User: The target is a DUF1488 family protein.

Target sequence: MEAIIEETISEEAPRVLPDKSGVAFCITSGKTSADCVVSIRALEDWFWLPRGADTARVLTTFSDGYGRIRAVAERRVRASSGQHVYLKTDDFRSRG

Starting minibinder: QSLRERFKNNPKKAASLALRAVEKLAKRGLLKEFEIRNGERSREFLRNSDDPDELADLALEIAKVIARKSGLPVDDRSILEAVIKIAEEAQ

Computed backbone of the complex, before any changes:
Amino acid sequence: MEAIIEETISEEAPRVLPDKSGVAFCITSGKTSADCVVSIRALEDWFWLPRGADTARVLTTFSDGYGRIRAVAERRVRASSGQHVYLKTDDFRSRG
Amino acid sequence: QSLRERFKNNPKKAASLALRAVEKLAKRGLLKEFEIRNGERSREFLRNSDDPDELADLALEIAKVIARKSGLPVDDRSILEAVIKIAEEAQ
């Protein structure tokens, strides 16, 4: 084998759901992974997404806010021990 | 060293700088209503958090938004330069 030691990490790209209700993404924390969705309403309420934004703007907004979104998702995964997490507007309040 | 790591070293300063740039844009009438609201929510978050990761992530998010509004790429150098330029502009 050549010096390329690590295969390309297959990190699922975030995608806007077909019904445009949210952005699907995956988080991996060591041995744990979870399938997550963040609602469009949460992005509009807590991030920099205008109403009626197209797919490209939604993904840009998600990317810019990913650090905060991932932190909330990780807390929800730990709290529920679930592998499927849906993030709503209320999940971005200080206390949930 | 990534920009996020630099922000994490001085998280309140980083978040304050990013929010100063937002304030400058607002004073110039360059923000829509939802952007003004998000700036207000971000200032409240800054007042209520001492978590370096949260503040670094907030600062980074705002810096990227500012760079995009300025037509700039969102690599670490470009976003930092955009924020500093706007935050330090004379009125």

Reply: All structures and binding outcomes here are computed estimates, and none has been measured.

User: How would you describe the impact of the first step, R41K, on binding?

Reply: Negligible, the prediction suggests, so the starting design remains the parent sequence. Like Arg41, the binder's Lys41 hydrogen-bonds to the backbone of target Asp45 and rests against Trp46. One long, positive side chain appears to stand in for another.

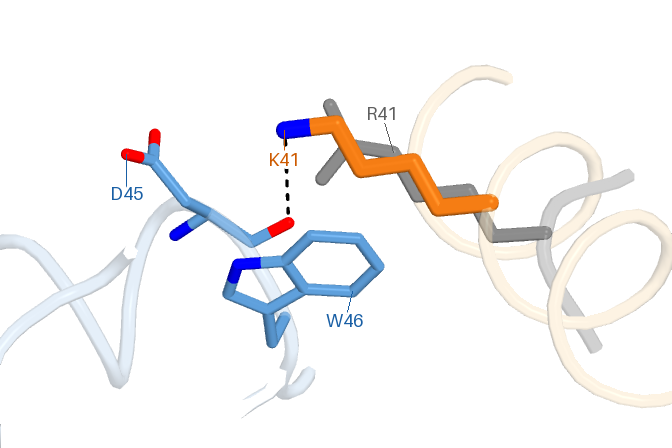
R41K beside target Asp45 and Trp46, with the old side chain gray, the new one orange and target residues blue. Only one of the repeated predictions is pictured each time, with dashes for its possible hydrogen bonds; some don't hold up in repeat predictions, and the text doesn't count them.

User: How should E61K be ranked against the parent sequence?

Reply: Far below it in predicted binding. Binder Glu61 lies against target Phe47, Trp48, Asp64 and Gly65 and forms a salt bridge with target Arg68. The lysine variant has no reliable placement, perhaps because that arginine repels it.

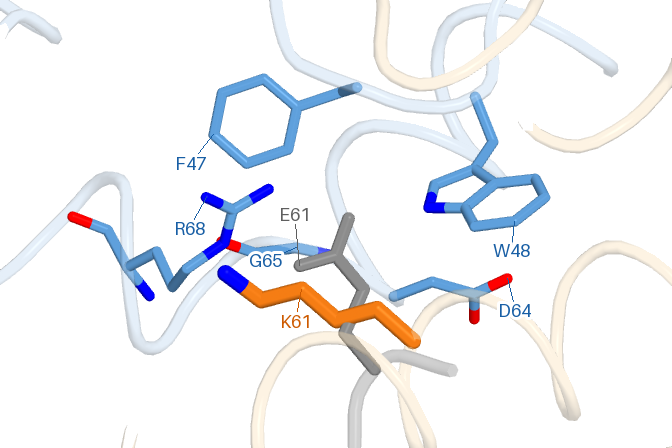
E61K overlaid on the earlier pose, with target Phe47, Trp48, Asp64, Gly65 and Arg68.

User: Is D57Y better, worse, or the same for binding?

Reply: Much worse, as modelled. Binder Asp57 sits against target Gly67, and with tyrosine the complex becomes uncertain. Glycine lets a neighboring helix approach closely, which may leave no room for a ring.

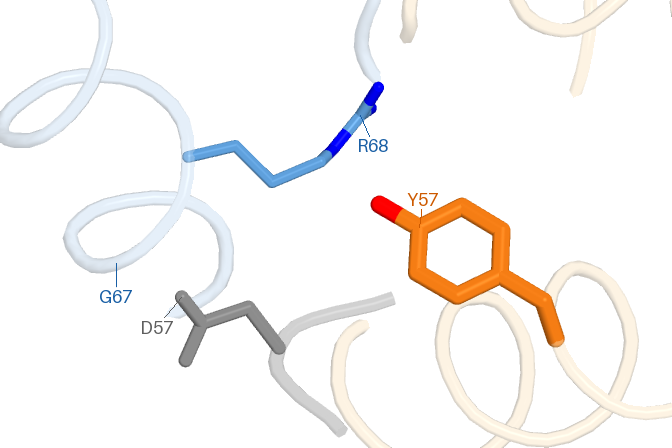
D57Y overlaid on the earlier pose, with target Gly67 and Arg68.

User: Determine whether binding rises after F34T + E35N.

Reply: No, predicted binding falls sharply. Binder Phe34 covers target Trp48, Leu49 and Pro50, and binder Glu35 also touches Trp48. The variant finds no convincing pose. Shorter side chains may leave this nonpolar patch exposed, though the two effects cannot be separated.

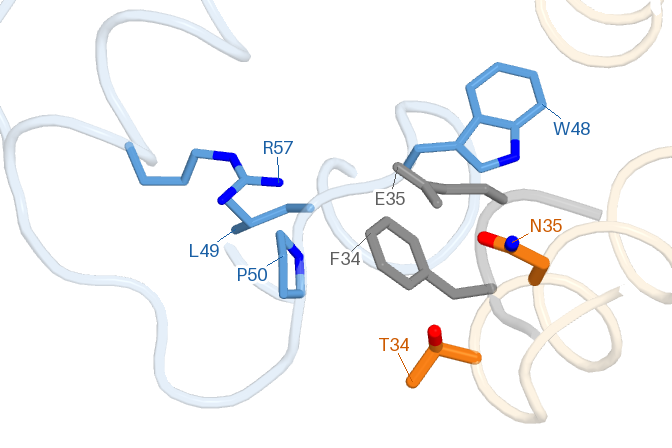
F34T + E35N with target Trp48, Leu49, Pro50 and Arg57.

User: Say what R41E does to the interaction.

Reply: It is predicted to loosen it greatly, leaving no dependable pose. Arginine and lysine at binder position 41 both donate a hydrogen bond to the backbone of target Asp45. Glutamate cannot, and the aspartate may also repel it.

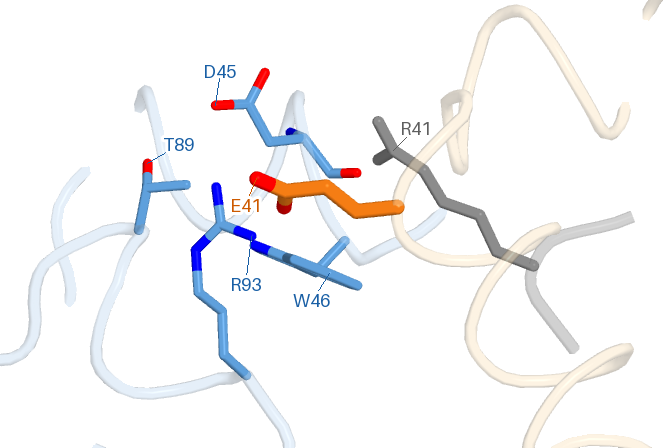
R41E overlaid on the earlier pose, with target Asp45, Trp46, Thr89 and Arg93.

User: How would R41F + E61A change the interaction?

Reply: It is expected to weaken it severely, and the binder's placement becomes unclear. Phenylalanine cannot keep the hydrogen bond to target Asp45, while alanine offers little surface to target Phe47 and Trp48. Either edit could be responsible.

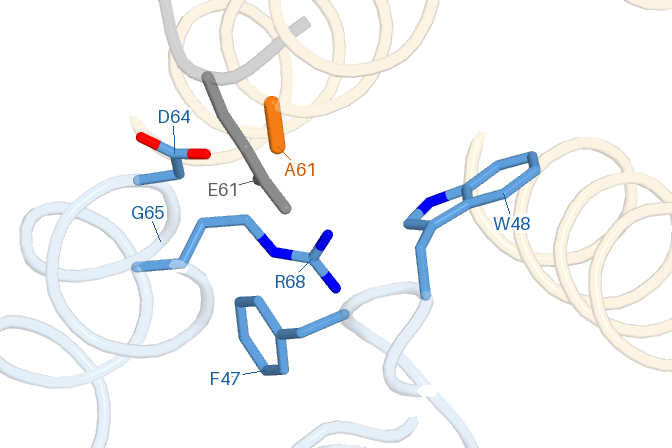
E61A with target Phe47, Trp48, Asp64, Gly65 and Arg68.

User: What is the impact of E54H on binding?

Reply: Strongly negative, by prediction. Binder Glu54 only grazes target Arg75, and His54 just brushes target Arg68 and Ala71. Such light contacts hardly explain the drop, though losing a negative charge near arginines may matter.

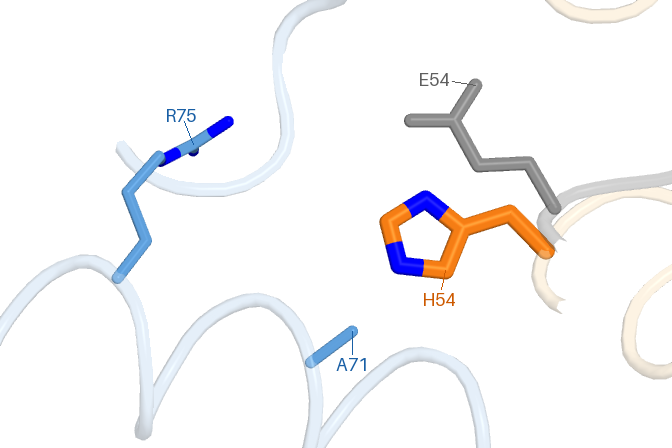
E54H with target Ala71 and Arg75.

User: Where does E35Y rank against the parent sequence?

Reply: Far below it, with no trustworthy modelled pose. Binder Glu35 leans on target Trp48. Tyrosine might seem a natural partner for tryptophan, but its bulk or the lost charge may not suit this spot.

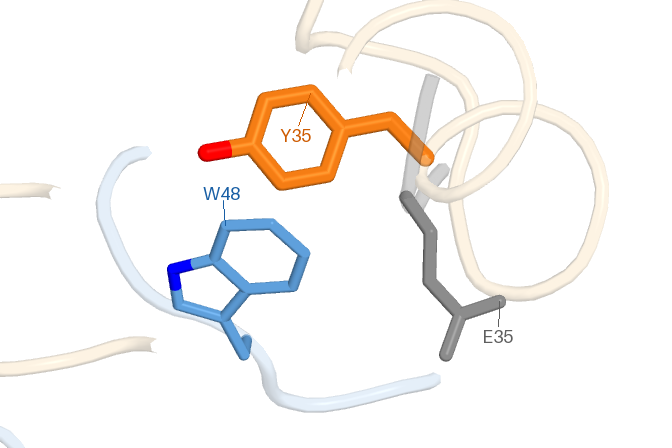
E35Y overlaid on the earlier pose, with target Trp48.

User: Is E54R + L58V better, worse, or the same?

Reply: Much worse in the prediction, which settles on no clear arrangement. Binder position 54 turns positive near target Arg75, and binder Leu58, which meets target Arg68, gets shorter. Repulsion and lost packing are both plausible.

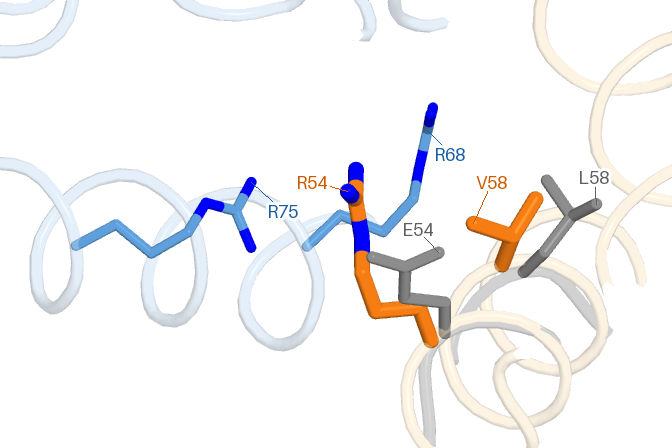
E54R + L58V overlaid on the earlier pose, with target Arg68 and Arg75.

User: Does binding rise after K64R?

Reply: Yes, predicted binding rises, and this variant becomes the parent sequence. Binder Lys64 simply rests against target Asp64. Arg64 keeps that contact and adds a hydrogen bond to the aspartate's backbone, probably helped by its longer reach and extra donor groups.

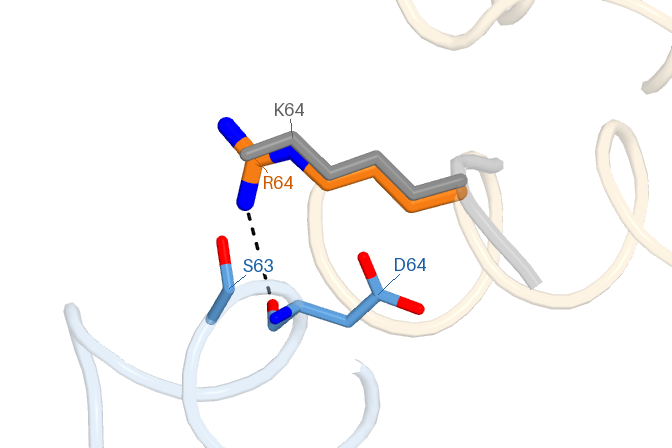
K64R with target Ser63 and Asp64.

User: Say what R37Y + D50N does to the interaction.

Reply: It tightens the modelled interaction, and both edits join the parent sequence. Binder Arg37 hardly reaches target Glu44, whereas Tyr37 lies against target Asp45 and hydrogen-bonds to it. Binder Asn38 gains hydrogen bonds to the backbones of target Glu44 and Trp48.

In exchange, binder Arg41 loses its bond to Asp45 and sits near the like charge of target Arg93, and binder Glu61 loses a hydrogen bond to Trp48. Binder loop position 50 has no lasting target contact before or after. Tyrosine thus looks the likelier contributor, but this step does not isolate it.

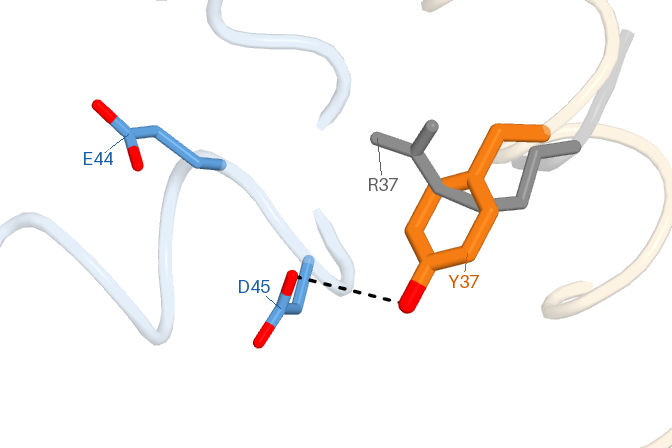
R37Y with target Glu44 and Asp45.

User: How would R68K change the interaction?

Reply: It would weaken it greatly, according to the prediction. The binder's Arg68 touches target Thr60 and forms a salt bridge with target Asp64. Lysine keeps the charge yet yields no reliable pose, suggesting that arginine's reach or forked tip matters.

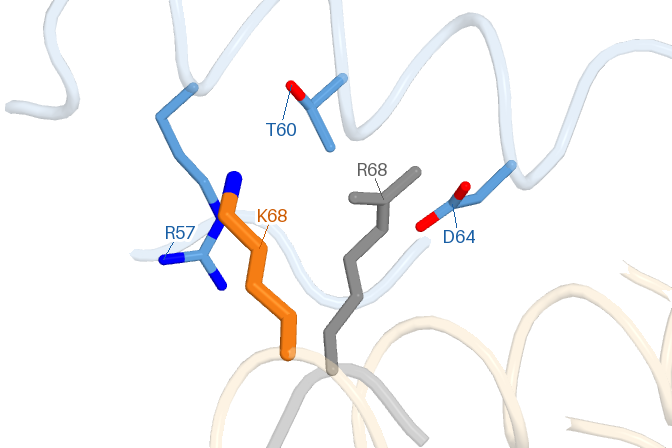
R68K overlaid on the earlier pose, with target Arg57, Thr60 and Asp64.

User: How would you describe the impact of F34S?

Reply: Very negative, most likely, with the computed complex left uncertain. A small, polar serine presumably cannot replace the binder's Phe34 ring over target Trp48, Leu49 and Pro50.

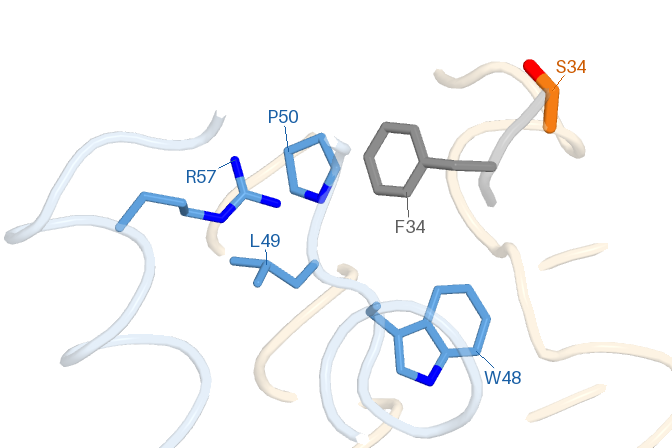
F34S overlaid on the earlier pose, with target Trp48, Leu49, Pro50 and Arg57.

User: How should E61L be ranked against the parent sequence?

Reply: Above it in predicted binding, so the edit is carried forward. Binder Glu61 contacts target Phe47 and Gly65 and pairs with target Arg68. Leu61 instead nestles against target Phe47, Trp48 and Asp64, while binder Glu54 switches its salt bridge from target Arg75 to Arg68. Leucine probably suits the aromatic surface better, with Glu54 taking over the charge pairing.

Binder Arg41 also regains its bond to target Asp45, although binder Asn38 loses its bond to the Phe47 backbone and binder Leu58 leaves target Arg68.

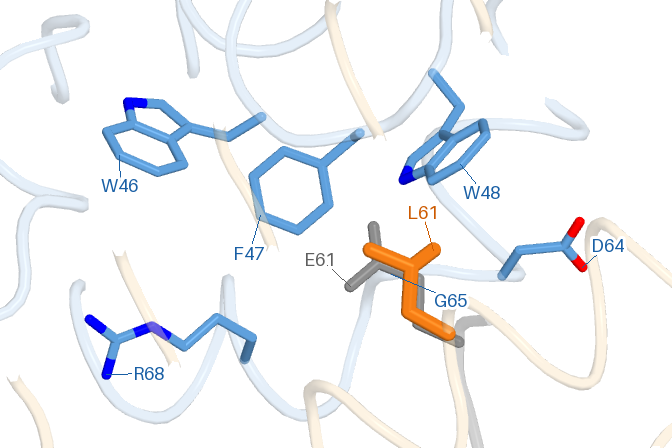
E61L with target Trp46, Phe47, Trp48, Asp64, Gly65 and Arg68.

User: Is N38W better, worse, or the same?

Reply: Much worse, as computed. Binder Asn38 hydrogen-bonds to the backbones of target Glu44 and Trp48. Trp38 presses on target Trp46 and Trp48 without those bonds, while binder Phe34 loses target Leu49 and binder Leu61 loses Trp48. The large ring seems to disturb its neighbors.

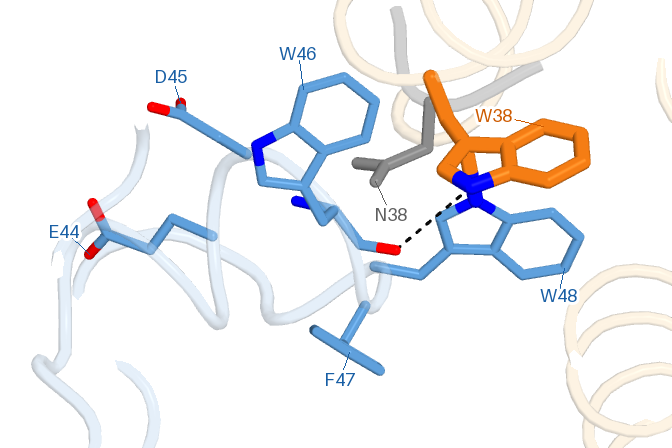
N38W with target Glu44, Asp45, Trp46, Phe47 and Trp48.

User: Determine whether binding rises after R64S.

Reply: No, it is predicted to fall steeply. Binder Ser64 scarcely reaches target Asp64, and is apparently too short for the packing and backbone hydrogen bond that arginine supplies.

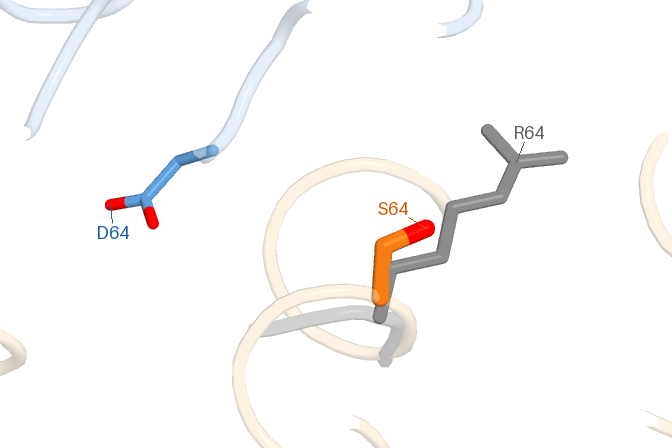
R64S with target Asp64, the old binder overlaid on the new pose.

User: What does S49F do to the interaction?

Reply: It loosens the predicted interaction drastically, leaving no convincing pose. Binder Ser49 sits in a loop and only skims target Ser94, so its contacts do not explain the loss.

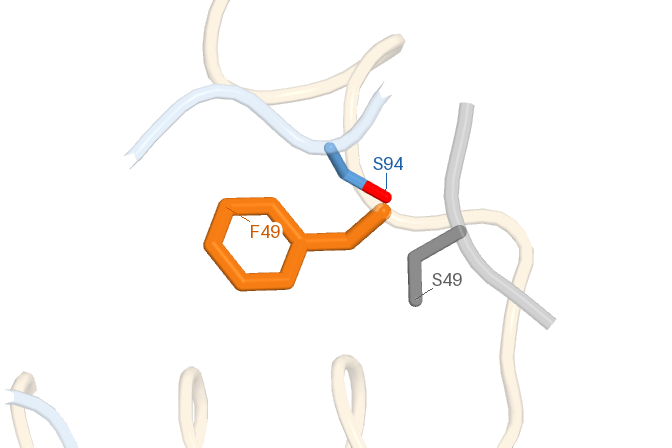
S49F overlaid on the earlier pose, with target Ser94.

User: How would F34L change the interaction?

Reply: It is expected to weaken it greatly. Unlike Phe34, binder Leu34 has no steady hold on the target, and the pose shifts. Binder Ile36 moves onto target Trp48 and Pro50, binder Val22 and Glu35 leave Trp48, and binder Asn38 loses its bond to target Glu44. Binder Glu33 also nears the like-charged target Asp64. Hydrophobicity alone seems insufficient here.

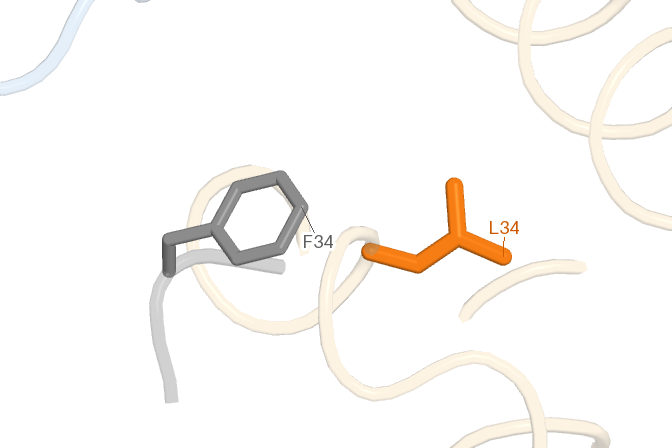
F34L, with the old binder overlaid on the new pose.

User: What is the impact of E54G + L61I?

Reply: Strongly negative, by prediction. Binder Ile61 touches the same residues as leucine, but Gly54 loses the salt bridge to target Arg68. The pose shifts, separating binder Phe45 from target Trp46 and Ser94 and breaking binder Arg41's bond to target Asp45. Lost charge, glycine's flexibility in a helix or isoleucine's branching could each contribute.

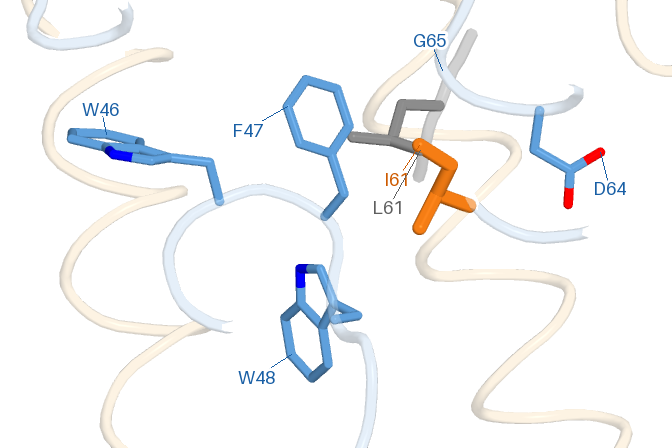
L61I with target Trp46, Phe47, Trp48, Asp64 and Gly65.

User: Which design is best overall?

Reply: The one carrying R37Y + D50N + E61L + K64R. It is predicted to bind far better than the start, with a confidently modelled interface.

Final sequence: QSLRERFKNNPKKAASLALRAVEKLAKRGLLKEFEIYNGERSREFLRNSNDPDELADLALLIARVIARKSGLPVDDRSILEAVIKIAEEAQ

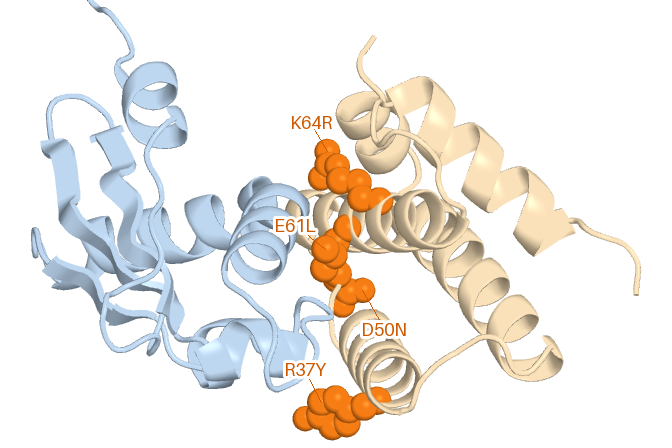
The final complex, with the target pale blue, the binder pale orange and side chains that differ from the start as orange spheres.

User: What does this target want from a binder?

Reply: The predictions favor nonpolar cover around target Trp48: an aromatic Phe34 and a leucine at binder position 61, supported by binder Val22, Glu35, Ile62 and Val65. Beside this patch, they favor hydrogen-bond donors facing target Glu44, Asp45 and Trp48, namely a compact Asn38, arginine or lysine at 41, and probably Tyr37. Binder Phe45 adds packing against target Trp46.

Along the binder's fourth helix, they favor complementary charges, with arginines at 64 and 68 facing target Asp64, and Glu54 facing target Arg68.

They disfavor shrinking binder Phe34, placing bulky rings at binder positions 35, 38, 49 or 57, and introducing a negative charge at 41 or a positive one at 61. Even conservative swaps need care, since lysine is predicted to serve at binder position 41 but to fall well short at 68.